The starting design is an antibody Fv, a heavy and a light variable domain, that finds no well-defined seat on its target, a VRR-NUC domain-containing protein from Caudoviricetes. Every structure and outcome described here is a computed prediction, and none has been measured.

Starting design: VH: QVQLVESGGGVVQPGRSLRLSCAASGFTFSNHSMHWVRQTPDRGLEWVAIILQGGNLKFYADSVKGRFTISRDNYKNTLYLQMNSLRAEDTAVYFCARKANTPEYGAALDYWGQGTLVTVSS VL: DIQMTQSPSTLSASVGDRVTITCRASQSDDELLAWYQQKPGKAPKLLIYKASNLQTGVPSRFSGSGSGTEFTLTISGLQPDDFVTYYCLQTMLRSTFGQGTKVEIK

Target: MRAAKVDANQKEIVEALRKIGCTVQILSSVGKGCPDILIGFRGSNYLAELKDGKKPKSEQKLTPDQVKWHSLWNGQVNVINSVEDAIKLVNK

Predicted complex (target, then binder):
Amino acid sequence: MRAAKVDANQKEIVEALRKIGCTVQILSSVGKGCPDILIGFRGSNYLAELKDGKKPKSEQKLTPDQVKWHSLWNGQVNVINSVEDAIKLVNK
Amino acid sequence: QVQLVESGGGVVQPGRSLRLSCAASGFTFSNHSMHWVRQTPDRGLEWVAIILQGGNLKFYADSVKGRFTISRDNYKNTLYLQMNSLRAEDTAVYFCARKANTPEYGAALDYWGQGTLVTVSS
Amino acid sequence: DIQMTQSPSTLSASVGDRVTITCRASQSDDELLAWYQQKPGKAPKLLIYKASNLQTGVPSRFSGSGSGTEFTLTISGLQPDDFVTYYCLQTMLRSTFGQGTKVEIK
């Protein structure tokens, strides 16, 4: 069940973003290093990897698939690790 | 035509700081990941740092982590390298390089500046 | 992290020769592997991207091959301007160069 487990940090961030008026599409099941979420707000789109900023650095590293995805991706991409980061991202 | 021009190199004593700049023109700077690469007097190329398009994702070589900071100003089309606590082994020519942003090139560094020399010597 | 081993360090050859330079990586992907030429006092110049694709304006005597952990740059019919240094690079978020290969006239 690849999509059965939802990170509590992801749920918290997504709920906060929706509460302030963002649309959020979950991308976690796409795989192959694709970022976790796509956010729409005030005419802009944001791709974001979600990491738990409270965890040790080793647990916040990008996976090998994520490293390759980020290395080859030619658009904007972000890594956010808290609700505060997420809100700052979409507010500029 | 794509141009990358480094500046800010010079001679400094160990323990001091320098800030390098890389002025970009002829392309949409904010669409490209940018790299710093240095070449030591013994002729080796060494990757130093990367900053992604938005400026919020950065990675460093272990040899400079904690001492060097990469940054960018997408409004001024300028890449920066802040070099603190400089050591003799940091003596090198420093290049900025642009990552290609089309699928056919993958992650290749398709354009490079001509470099700026940093000499760390007493 | 990733180790890149480039060989040989120095290669002696004559004009017209065919030479091969090898780059071996502990982890690699051909989409991330490129070859660069560097003339003395100049910036590196992209020759080959994605392991085997020739950059625009690069003569067809240059070719790249390989996949997985082993990659080669081949120069068929060396010209006087080719007696310079070559590097492989794997461009990931933490990028790694090979040690370089100086091609010298015999």

Antibody residues carry the prefix H: for the heavy chain or L: for the light chain, and residues without a prefix belong to the target. Numbering runs sequentially along each chain and follows no antibody scheme. Each step is made on, and judged against, the best design so far, called the reference.

The first step, H:L57Q, exchanges a leucine in CDR-H2 for a polar amide of similar size. With the pose unsettled, the leucine has no identifiable partner. The variant scores below the reference and is dropped. Its placement is also uncertain, so no contact explains the loss.

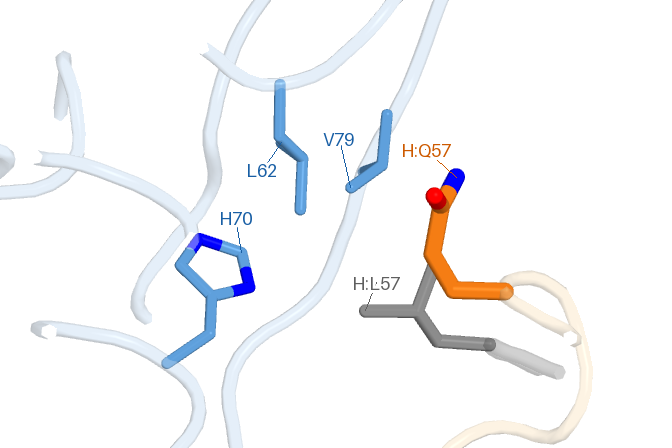
H:L57Q, with the old side chain in gray, the new one in orange, and target residues L62, H70 and V79 in blue. The close-ups each come from a single predicted structure, whose polar contacts are dashed; the text follows the consensus of the predictions, so the two can differ.

The next step pairs H:A107R in CDR-H3 with L:L93Q in CDR-L3, replacing nonpolar residues of unknown contacts with a charged and a polar one. Together they are expected to hurt, and neither is kept. No dependable pose emerges, and the cost cannot be divided between them.

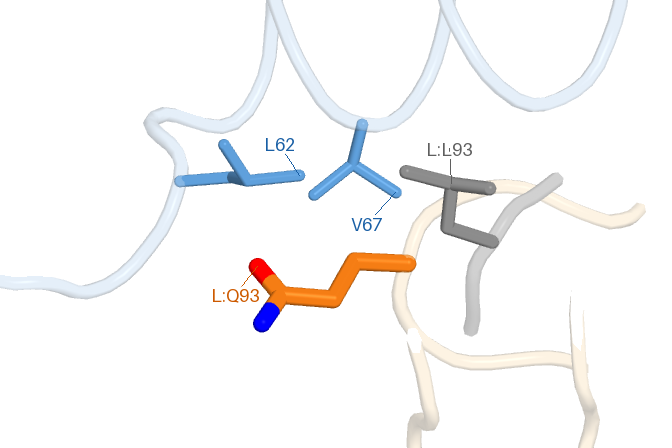
L:L93Q near target L62 and V67, with the old binder overlaid on the new pose.

H:F59A cuts an aromatic side chain in CDR-H2, again without an assignable partner, down to a methyl group. The result falls below the reference, so phenylalanine stays. The ring might support either the interface or the antibody's own structure, but the unresolved complex cannot tell these apart.

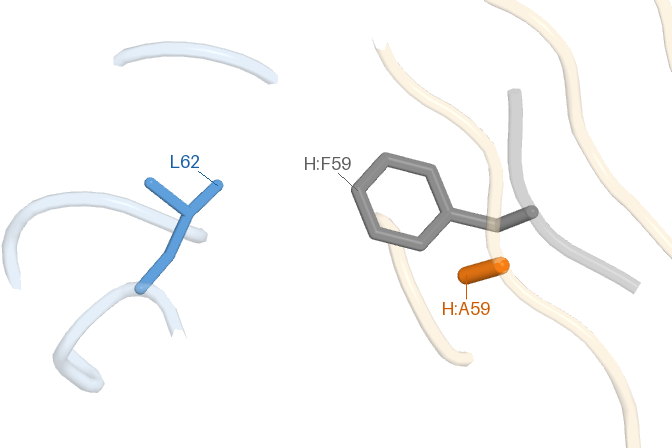
H:F59A beside target L62.

H:N56S shortens a polar side chain in CDR-H2, while H:A107L enlarges the CDR-H3 alanine. Neither original residue can be reliably placed against the target. The pair scores below the reference and is discarded, with the pose still undefined. Both larger residues at H:107 have come with a second substitution, so neither result proves that the position must be small.

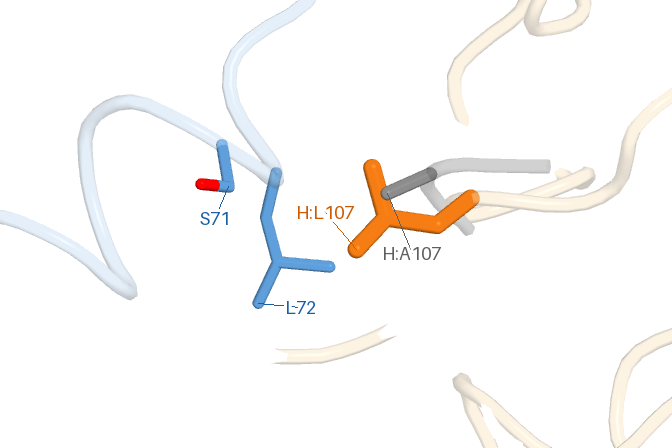
H:A107L beside target S71 and L72.

H:Q53S swaps a CDR-H2 glutamine, whose contacts are likewise unknown, for a shorter hydrogen-bonding side chain. The prediction is essentially unchanged, and glutamine is retained. The variant remains poorly located, which leaves little to infer about the position.

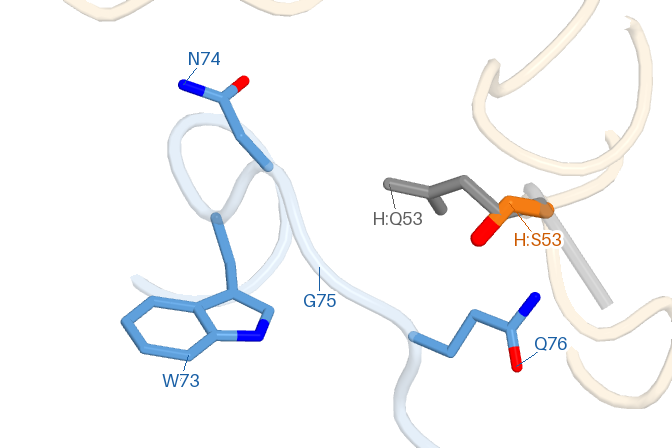
H:Q53S with target W73, N74, G75 and Q76.

H:N101W puts a bulky indole in place of a CDR-H3 asparagine that has no established partner. This is expected to hurt and is set aside. The added aromatic surface does not settle the antibody on the target, and there are no trustworthy contacts to account for the decline.

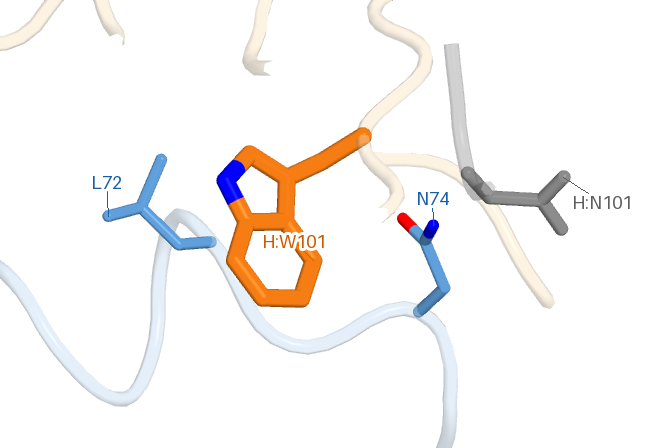
H:N101W near target L72 and N74, with the old binder overlaid on the new pose.

H:S33R replaces a small CDR-H1 serine, also without defined contacts, with a long, positively charged side chain. The variant scores above the starting design and becomes the reference. A credible pose now appears, in which the arginine hydrogen-bonds to the backbone of target H70 and W73, where a helix gives way to a loop. Carbonyl oxygens at the end of a helix often lack partners, and a guanidinium group can donate to several at once. Arginine probably supplies an anchor that serine is too short to provide.

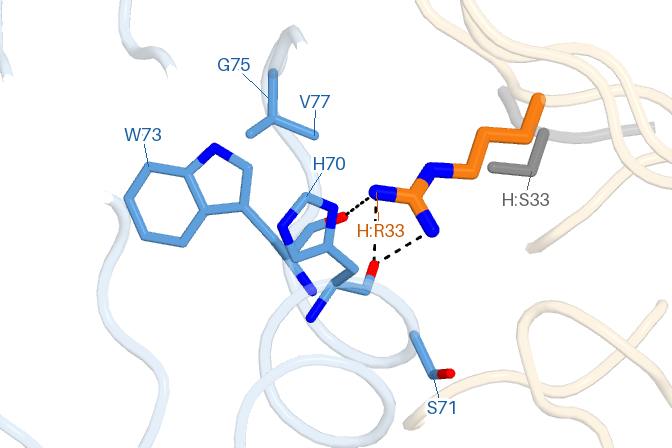
H:S33R with target H70, S71, W73, G75 and V77.

H:L57Q is now tried on the arginine-bearing reference, where the leucine rests against target V79. This time the substitution is expected to help, and it is carried forward. Glutamine preserves the V79 contact while hydrogen-bonding to H70 and to the backbone of V77. Its neighbors adjust too: H:N56 trades a hydrogen bond with N78 for one with the V79 backbone, the backbone of H:G54 bonds to K92, and L:L93 settles against S71. The contrast with the first step suggests that the amide pays off only once H:R33 holds it near suitable partners. A substitution judged without a stable pose can deserve another look.

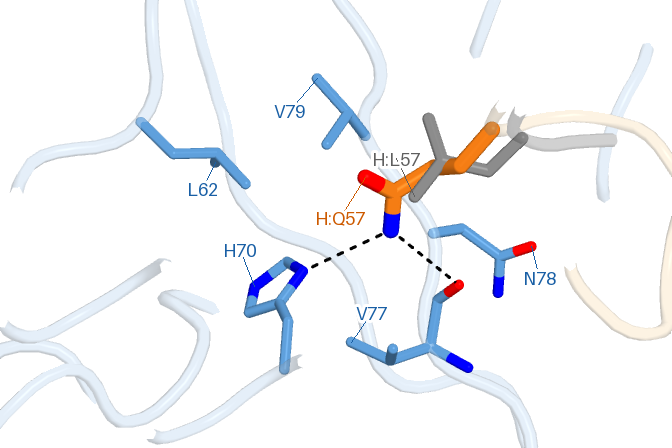
H:L57Q with target L62, H70, V77, N78 and V79.

H:N101R lengthens and charges the CDR-H3 asparagine, which in this pose only grazes target N74. The variant scores far below the reference and is rejected. The complex can no longer be placed with confidence. Since tryptophan was also unfavorable here, the position may have little room for a large side chain, or asparagine may help shape the loop. Its faint contact alone does not explain so large a loss.

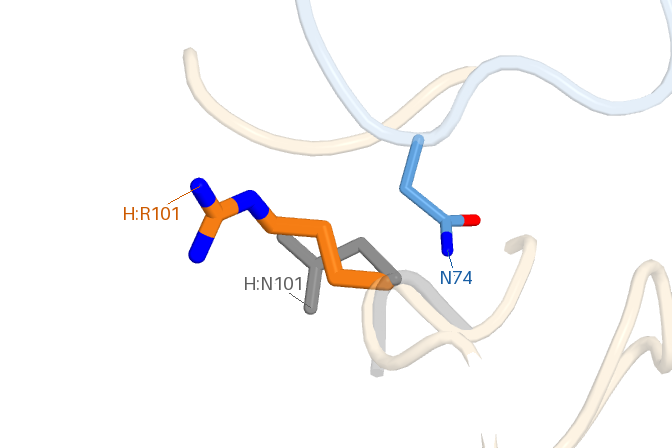
H:N101R near target N74, with the variant overlaid on the earlier design's pose.

In CDR-L1, L:E31L replaces a glutamate that just brushes target L72. The change is expected to help and joins the reference. The new leucine packs against L72, on the target's helix. The likely reason is a better chemical match, since a hydrocarbon side chain can cover a nonpolar patch without the cost of drawing a carboxylate out of water.

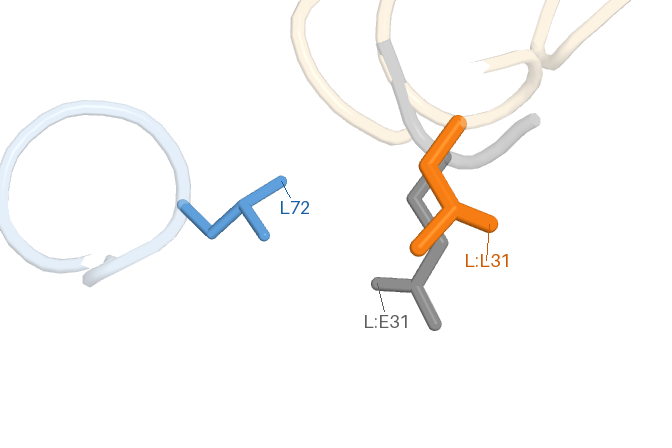
L:E31L beside target L72.

The following step combines H:R33T with H:T102V. In the reference, the arginine hydrogen-bonds to the backbone of target H70, S71 and W73, while the CDR-H3 threonine makes only glancing contact with N74. The pair is expected to hurt badly and is not adopted. The defined pose disappears. Loss of the arginine's reach is the most plausible cause, although this step cannot exclude a contribution from the valine.

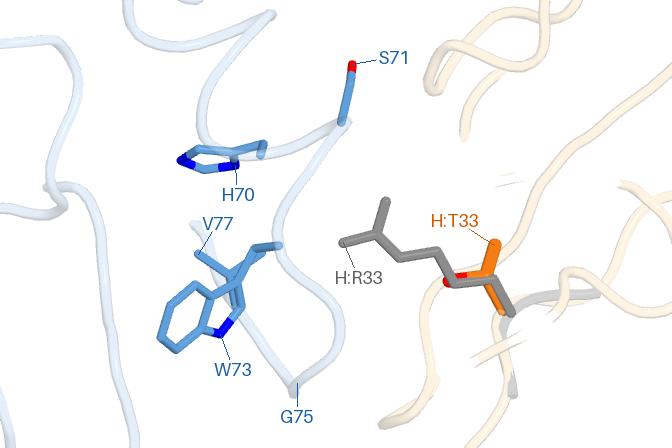
H:R33T near target H70, S71, W73, G75 and V77, with the variant overlaid on the earlier design's pose.

H:G54L and L:L31V also come together. The first adds a side chain to a CDR-H2 glycine that scarcely reaches target Q76, and the second shortens the leucine lying against L72. The combination scores above the reference, and both substitutions are kept. H:L54 packs against Y46 and Q76, with its backbone hydrogen-bonded to K92. L:V31 makes no persistent contact, and nearby L:D30 takes over from L:D29 the salt bridge to K68, also packing against that lysine. The new packing at H:54 may outweigh what is lost at L:31, but the shift in CDR-L1 could matter as well, and neither substitution is tested alone.

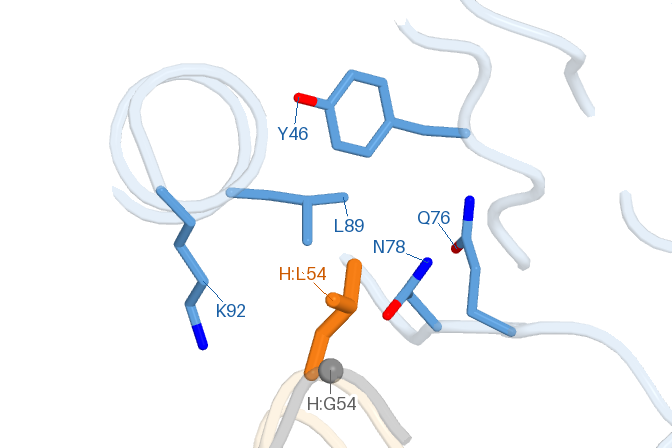
H:G54L with target Y46, Q76, N78, L89 and K92.

H:P103E puts a flexible, acidic residue in place of a CDR-H3 proline that has no lasting contact with the target. The variant lands far below the reference, and proline stays. The pose becomes unreliable, though no lost side-chain contact explains why. Proline restricts the backbone and may hold the loop in a compatible shape, or the new charge may be poorly tolerated.

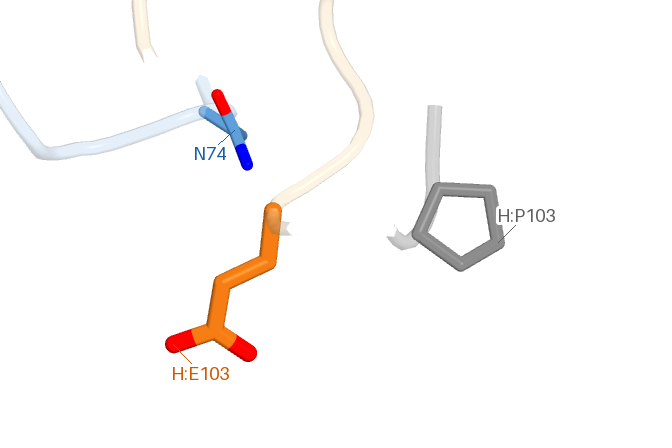
H:P103E near target N74, with the variant overlaid on the earlier design's pose.

H:L52F enlarges a CDR-H2 leucine that lightly touches target V77. The variant scores about level with the reference, which keeps its leucine. Phenylalanine does pack more fully against V77, but any benefit is perhaps offset by the cost of accommodating the ring. More contact does not necessarily make a better design.

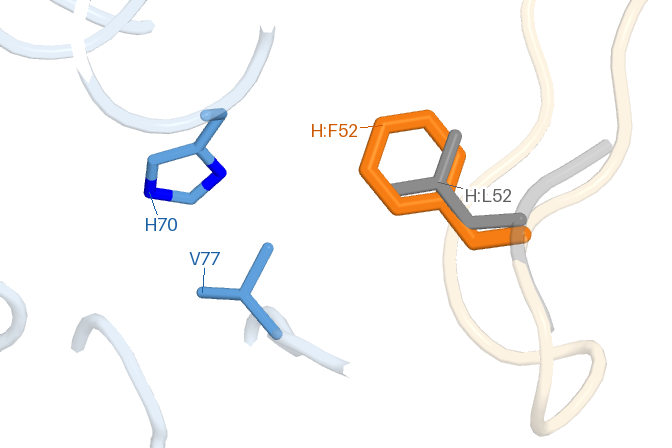
H:L52F beside target H70 and V77.

H:R33L substitutes a branched hydrocarbon for the arginine that bonds to the backbone of target H70 and W73. It is expected to hurt severely, and arginine is retained. The antibody loses its defined position on the target. With no accompanying substitution, the effect belongs to H:33. Serine, threonine and leucine at this position all go with an uncertain pose, which suggests that the site needs both length and hydrogen-bond donors.

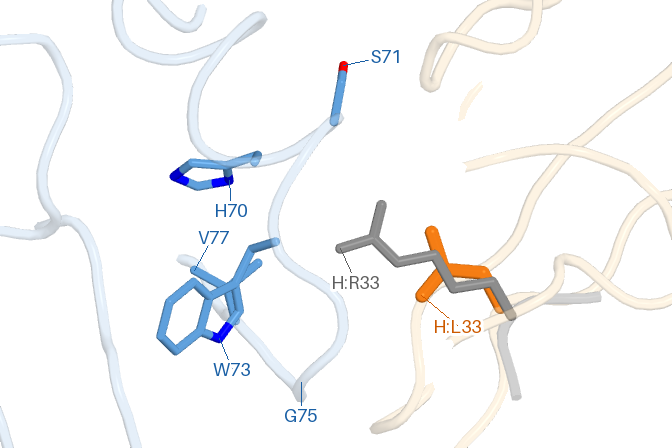
H:R33L near target H70, S71, W73, G75 and V77, with the variant overlaid on the earlier design's pose.

The best design overall carries H:S33R, H:G54L, H:L57Q and L:E31V, the last reached by way of leucine. It scores far above the starting design, and its interface is predicted with moderate confidence.

Final design: VH: QVQLVESGGGVVQPGRSLRLSCAASGFTFSNHRMHWVRQTPDRGLEWVAIILQLGNQKFYADSVKGRFTISRDNYKNTLYLQMNSLRAEDTAVYFCARKANTPEYGAALDYWGQGTLVTVSS VL: DIQMTQSPSTLSASVGDRVTITCRASQSDDVLLAWYQQKPGKAPKLLIYKASNLQTGVPSRFSGSGSGTEFTLTISGLQPDDFVTYYCLQTMLRSTFGQGTKVEIK

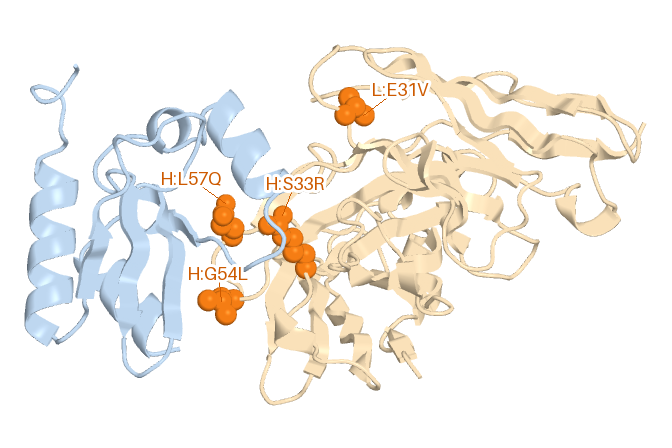
The final complex, with the target in pale blue, the binder in pale orange, and the side chains that differ from the start as orange spheres.

Against this target, the predictions favor a binder that hydrogen-bonds to exposed backbone between H70 and V79 and surrounds those bonds with packing. The clearest preference is for arginine at H:33, a long donor that reaches the backbone of H70 and W73. Amides in CDR-H2 continue the pattern: H:Q57 bonds to H70 and the V77 backbone, H:N56 to the V79 backbone, and H:Q53 to the backbone of N74 and G75, although the latter two positions are untested in the settled pose. Beside them, a nonpolar side chain at H:54 appears to suit Y46 and Q76.

The light chain covers the target's helix in the model, with the acidic L:D30 at K68 and the nonpolar L:L32, L:M92 and L:L93 spread over V67, H70, S71 and L72. At L:31 leucine is favored over glutamate, though the best design carries valine and has no steady contact there. The predictions argue against short or nonpolar residues at H:33, bulky ones at H:101, and glutamate in place of H:P103, and they give no reward for a larger ring at H:52. CDR-H3 hardly touches the target, yet every variant that alters it scores below its reference, so the predictions favor leaving that loop as it is.